Biochemist: The target is a DUF4975 domain-containing protein from Eisenbergiella, possibly just one domain of it. Its sequence is MLLMQQLPERCLINVQMKVQGAQQAGVILHADEDMKEGYYLYVEPERKRLVYRSWLRMSEGGGKTFPYDVEMETPIRDTGDGSYHMEIVTEGSIGVVYVNDEAALSFRMYDFKDRRLSLFSFGKTVFESVSMSVMERYPENKEEIRCE

The starting 70-residue minibinder is LRLRARVNGDDLTLTVQADDDEPVIFPPDVDYTLESDGVTYNVRLIVEDDGEDPDRSANDYRYFLLISRR

Predicted structure:
Amino acid sequence: MLLMQQLPERCLINVQMKVQGAQQAGVILHADEDMKEGYYLYVEPERKRLVYRSWLRMSEGGGKTFPYDVEMETPIRDTGDGSYHMEIVTEGSIGVVYVNDEAALSFRMYDFKDRRLSLFSFGKTVFESVSMSVMERYPENKEEIRCE
Amino acid sequence: LRLRARVNGDDLTLTVQADDDEPVIFPPDVDYTLESDGVTYNVRLIVEDDGEDPDRSANDYRYFLLISRR
């Protein structure tokens, strides 16, 4: 039992993207294989907002999406060139997403337990850099602490 | 794992580059295997279109690049 506490489900995701016409662009956490479920984290440039949604997506012919009614939003500023940096930190069912060091949302992921990450774009976006790291609860990178 | 990805106009494909490897063009619904620092990933592009407008452009589609770790 004690060994399981040394490797927590901790993840750091960094996404640098340049929106080229997309209405929505970002990531989906805990996406299932069929893209029916997931936690969406995305920007809407025209609406100048960062959005979080828990999503249960119906099939194309199954009527409207049934959201888990957990939609949060916060304003973001116009970047002028469509550039957005999204940083996501998760630990278990808890997460925080930051955009451009100025907007943040905290969220919970209780329902969908699949561990897939998806990049998401409704329209054209360039994902200039996407990185994903698993972070340990007790980082043992002492050499890196002394880096300059 | 580091990725760069770009939507390819009207082809409904993505150009994806993992780490410093050669870029690969991903068609929809094909599973690819990528390796980074000893970790194996499965990557798959899904493209969804629920419109019937014949004048659709790349901006009228939803693109999902699904990534899972083995």

Where does it sit?

Structural biologist: Along the target's strands from Leu117 to Met132 and the turn between them. The binder's first strand pairs with the later stretch, and its sixth with the earlier one. Nothing here is measured; every structure and effect on binding is a model's prediction.

Biochemist: Tell me plainly whether L3S with L66H helps or harms binding.

Structural biologist: It harms predicted binding badly. Binder Leu3 pairs with target Val130, and binder Leu66 rests against target Glu33 and Arg116. With both made polar, no reliable complex emerges, so I can't divide the blame.

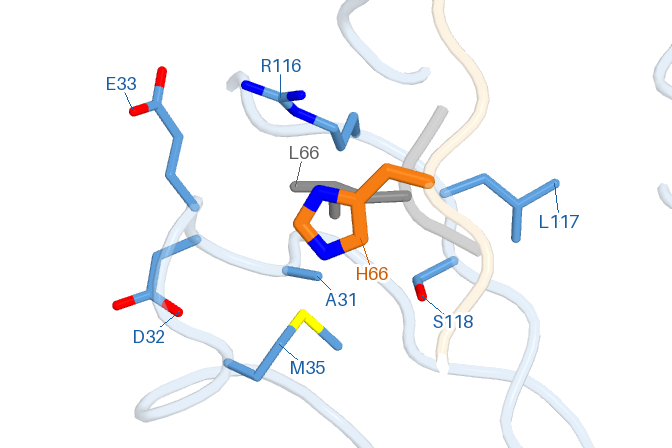
L66H near target Glu33, Met35 and Arg116, with the old side chain gray, the new orange and target residues blue. Only one of the repeated predictions is pictured each time, with dashes for its possible hydrogen bonds; a bond that most other predictions lack is treated as absent in the text.

Biochemist: If R2F and L65Q were made, would binding suffer?

Structural biologist: Yes, severely, by prediction. Binder Arg2 only grazes the target, but binder Leu65 hydrogen-bonds through its backbone to target Ser118 and Leu119 and leans on the latter. Polar glutamine may suit that greasy spot poorly, though there is no trustworthy pose to inspect.

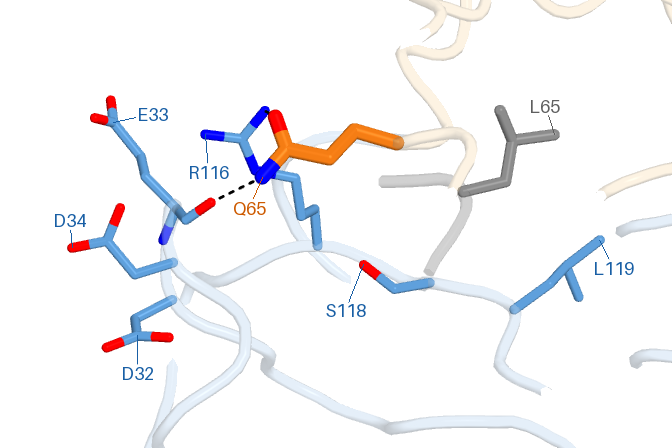
L65Q beside target Ser118 and Leu119.

Biochemist: Would A58M with R69F outcompete the starting design?

Structural biologist: No, it is expected to lose. Binder Met58 touches target Lys124 as alanine does, and binder Phe69 gains contacts with target Gln5 and Met132. But the binder's first strand loses packing on target Phe127 and Lys124, which may outweigh that gain.

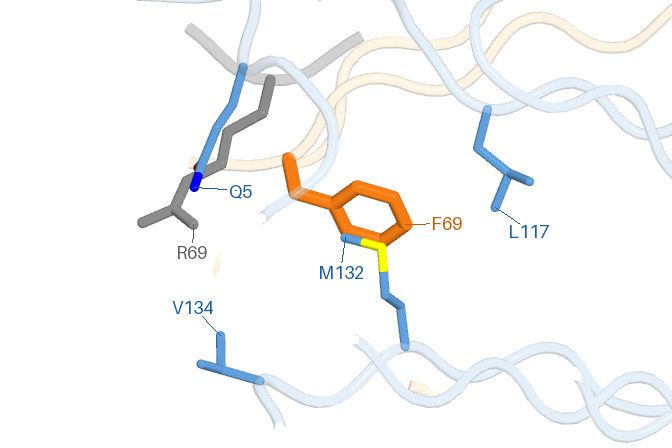
R69F among target Gln5, Met132 and Val134.

Biochemist: Quick sanity check on R4F with F64A: gain, loss, or wash?

Structural biologist: A large predicted loss, with no dependable pose. Binder Arg4 normally hydrogen-bonds to target Glu128's backbone, while binder Phe64 nestles among target Ile28, Met35, Tyr40 and Phe120. Alanine probably leaves that hydrophobic pocket empty, though either edit could matter.

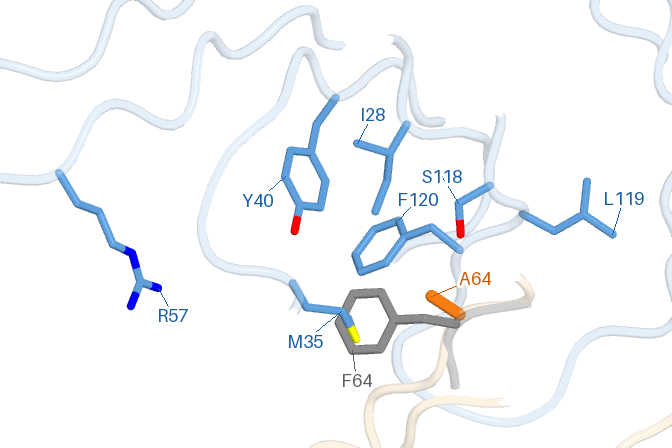
F64A amid target Ile28, Met35, Tyr40 and Phe120.

Biochemist: What's the effect of R2H with R70Q?

Structural biologist: Positive, as modelled. Binder His2 settles against target Ser131, while binder Gln70 just brushes target Gln5. The binder's first strand also gains packing on target Met132 and Val130 and a backbone bond to Thr125. That closer fit may explain it. Both edits carry forward into the best design so far.

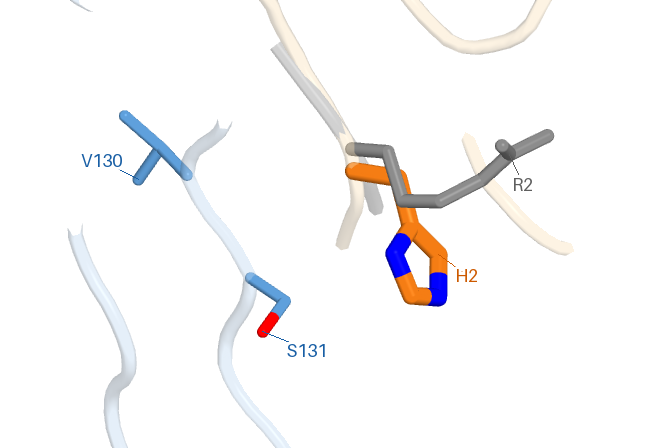
R2H beside target Val130 and Ser131.

Biochemist: Does A5I with D60E help or harm?

Structural biologist: It does great harm, computationally. Binder Ile5 keeps alanine's contacts with target Phe127 and reaches Leu119, while binder position 60 still only skims target Phe122. Yet binder Leu1 and His2 lose their hold on target Met132 and Ser131. Perhaps the extra bulk displaces the strand.

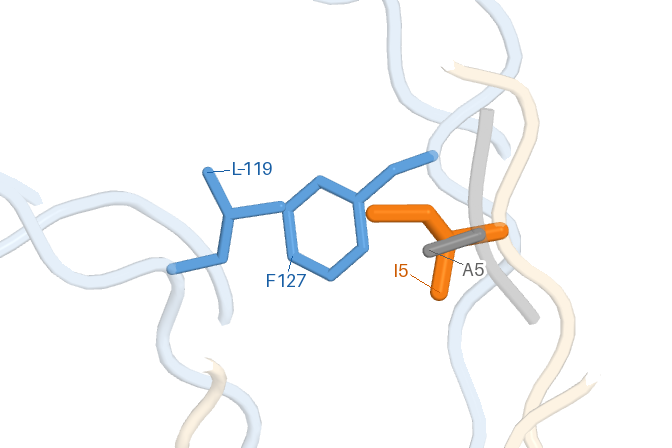
A5I beside target Leu119 and Phe127.

Biochemist: Would binding suffer with A5K and L66M?

Structural biologist: Yes, heavily, in the prediction. Binder Met66 extends to target Ala31 and Met35, but binder Lys5 loses the backbone bond to target Phe127, and neighbouring first-strand contacts go too. A long, charged side chain may not fit there.

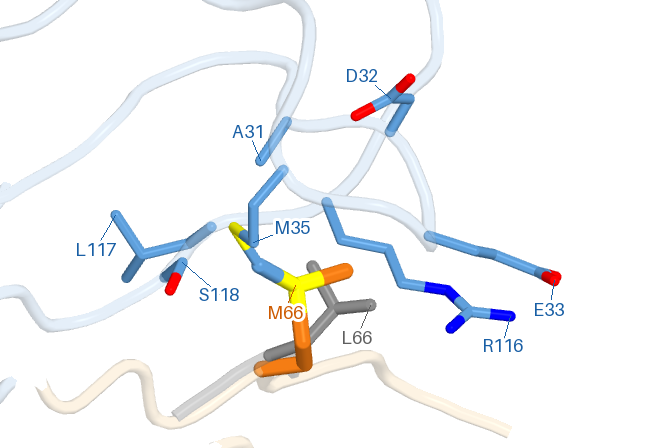
L66M among target Ala31, Glu33, Met35 and Arg116.

Biochemist: Would A5E with L66Q beat the best design so far?

Structural biologist: No, it is predicted to lose by far. Binder Gln66 adds hydrogen bonds to target Asp32, Glu33 and Arg116. Binder Glu5, however, puts a charge against hydrophobic target Leu119 and Phe127, and contacts disappear along the binder's first strand. Isoleucine, lysine and glutamate are all larger than alanine, so I suspect size, though none is tested alone.

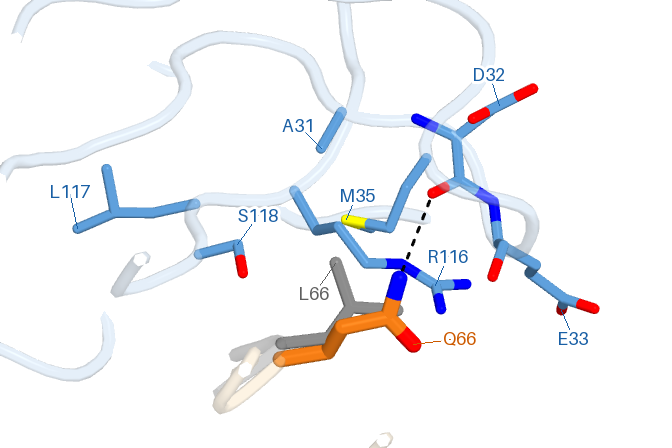
L66Q near target Asp32, Glu33 and Arg116.

Biochemist: R6T with L66H: gain, loss, or wash?

Structural biologist: A modelled loss. The shorter binder Thr6 hardly reaches target Val126, where arginine packs. Binder His66 trades target Glu33 for Met35, keeping Arg116. Binder His2 gains a hydrogen bond to target Ser129, but contacts with target Met132 and Val130 vanish, suggesting a looser first strand.

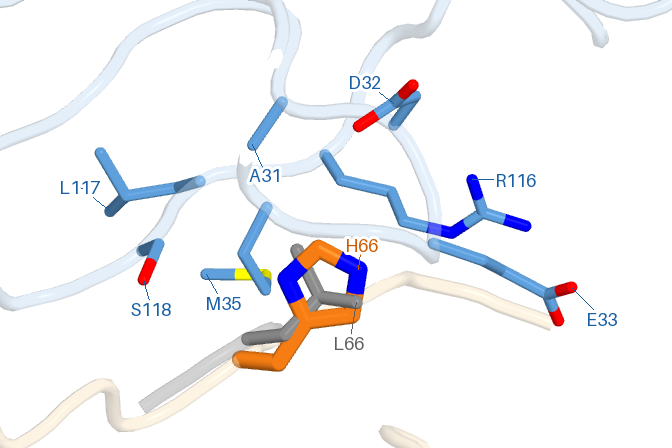
L66H beside target Glu33, Met35 and Arg116.

Biochemist: What do F64Y and S68Y do to binding?

Structural biologist: Negative, by prediction. Binder Tyr64 keeps phenylalanine's pocket contacts. Binder Tyr68 still meets target Arg116 but gives up serine's contact with Gln5. Binder Leu3 and Ile46 also slip off target Val130 and Met35. This pair alone can't show which tyrosine is responsible.

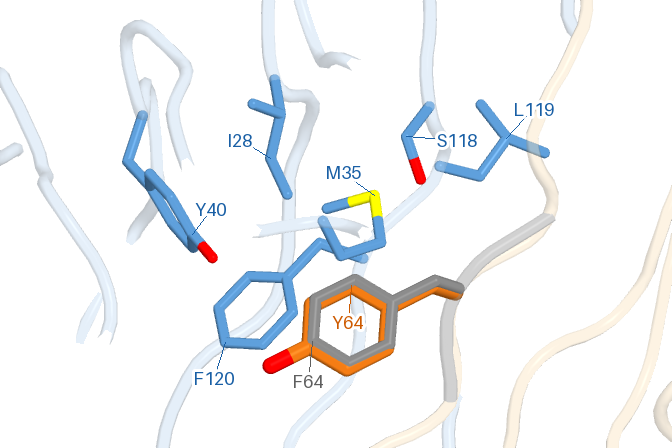
F64Y amid target Ile28, Met35, Tyr40 and Phe120.

Biochemist: Plainly, does L14M with S68E help or harm?

Structural biologist: It helps predicted binding. Binder Met14, on the second strand, reaches target Phe127, which leucine doesn't steadily touch. Binder Glu68 forms a salt bridge with target Arg116. Flexible hydrophobic packing and charge pairing could each contribute. Both edits join the best design so far.

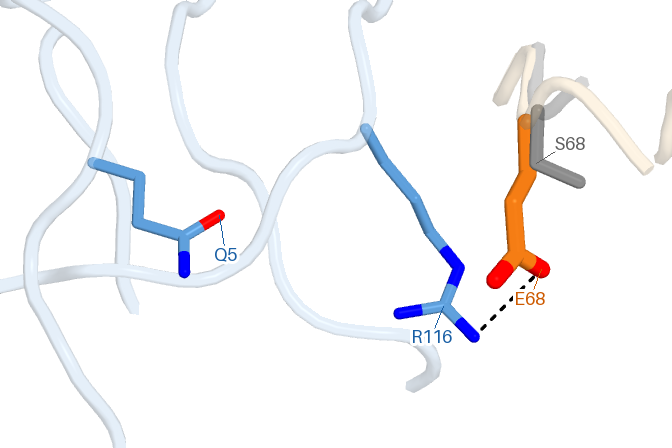
S68E near target Gln5 and Arg116.

Biochemist: If L3A and F64Y were made, would binding suffer?

Structural biologist: No, it is expected to hold about steady. Binder Ala3 stops packing against target Val130 but keeps the backbone bond, and binder Tyr64 occupies the same pocket. The hydroxyl seems tolerated, which casts suspicion on S68Y in the earlier pair. Neither edit is kept.

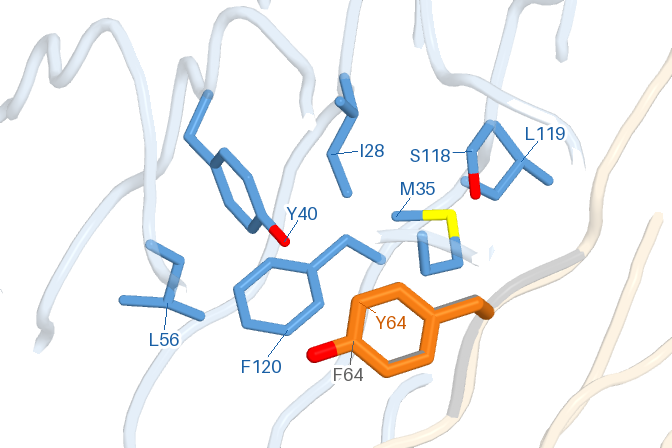
F64Y surrounded by target Ile28, Met35, Tyr40 and Phe120.

Biochemist: Would L3A with L12N outcompete the best design so far?

Structural biologist: Plausibly not; the predictions look evenly matched. Binder Ala3 again holds target Val130 by backbone alone, and binder position 12 has no lasting target contact either way. Binder Tyr63 loses its packing on target Gly123, at no evident cost.

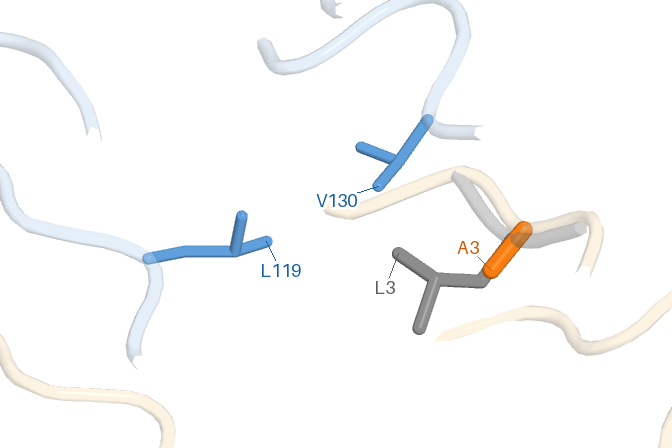
L3A near target Leu119 and Val130.

Biochemist: Sanity check on L3A with E35T: gain, loss, or wash?

Structural biologist: A computed wash. Binder position 35 stays off the interface, and binder Arg4 drops its hydrogen bond to target Glu128. Binder Ala3 still pairs with target Val130, so leucine's side chain looks dispensable there.

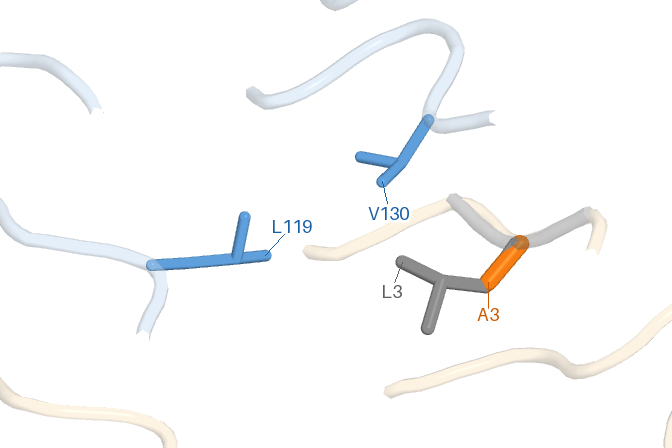
L3A beside target Leu119 and Val130.

Biochemist: And the effect of L3W with L65G?

Structural biologist: Negative, and strongly so in the model. Binder Trp3 reaches target Leu119, while binder Gly65 keeps its backbone bonds but no longer packs on that residue. Binder Leu1, Val7 and Met14 lose packing too. Glycine may destabilize the strand, or tryptophan may crowd its neighbours.

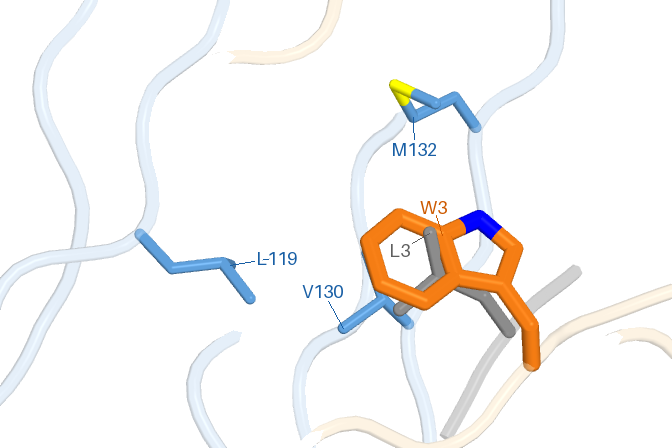
L3W among target Leu119, Val130 and Met132.

Biochemist: Does L1I with L65K help or harm?

Structural biologist: It harms predicted binding severely, leaving no credible pose. Binder Leu1 ordinarily pairs with and rests on target Met132. Isoleucine is a mild substitution, so I'm more suspicious of binder Lys65 bringing charge beside target Leu119.

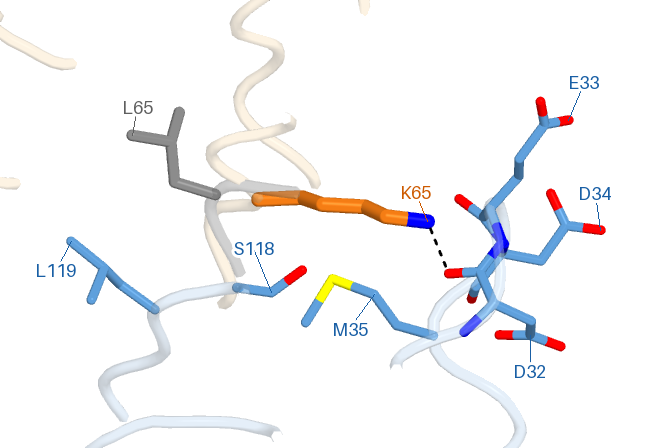
L65K near target Ser118 and Leu119.

Biochemist: Would binding suffer with L1F and L65Y?

Structural biologist: Yes, predicted binding falls sharply. Binder Phe1 preserves the contacts with target Met132. Binder Tyr65 keeps leucine's contacts and reaches target Phe127, but binder Met14 loses that ring, and binder Val7 leaves target Lys124 and Thr125. Tyrosine may simply be too bulky.

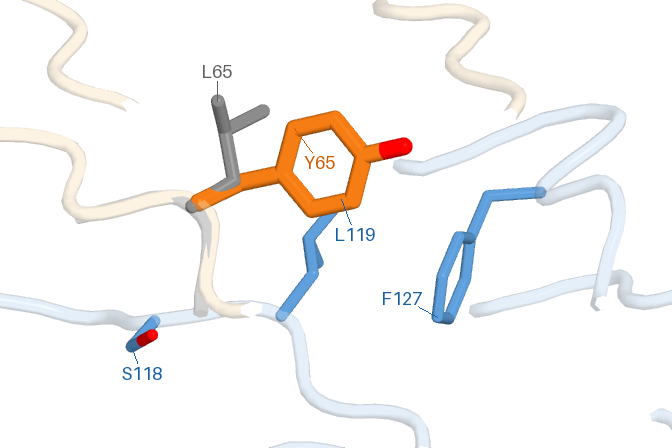
L65Y beside target Ser118, Leu119 and Phe127.

Biochemist: Which design comes out best overall?

Structural biologist: The one carrying R2H, L14M, S68E and R70Q. It is predicted to bind far better than the start, with a confidently modelled interface. Its sequence is LHLRARVNGDDLTMTVQADDDEPVIFPPDVDYTLESDGVTYNVRLIVEDDGEDPDRSANDYRYFLLIERQ

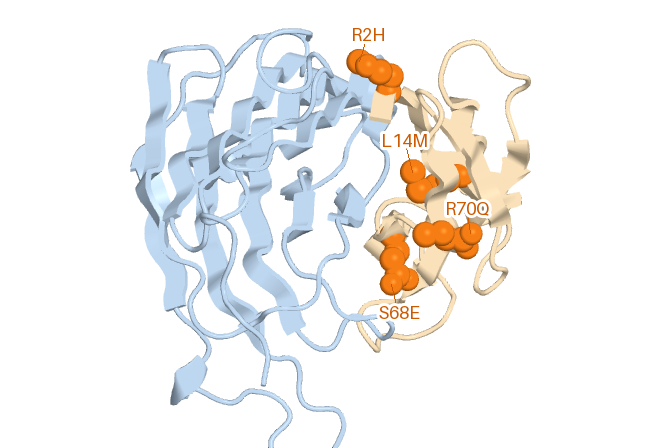
The final complex, with the target pale blue, the binder pale orange and side chains that differ from the start as orange spheres.

Biochemist: So what does this target want from a binder?

Structural biologist: The predictions favor intact backbone pairing by binder residues 1 to 7 and 61 to 67, with closely fitted side chains. They favor small Ala5 against target Phe127, Leu65 against target Leu119, and phenylalanine or tyrosine at binder position 64 in the hydrophobic pocket. Around these, they favor binder His2 by target Ser131, Met14 by target Phe127, and acidic Glu68 opposite target Arg116. Binder Leu66 is the safest choice at its position, while position 3 accepts alanine.

They argue against enlarging binder position 5, shrinking 64 to alanine, or making 65 polar, charged, aromatic or glycine, although every edit comes paired, so individual credit is inferred. Above all, they disfavor new local contacts that come at the expense of the binder's first strand.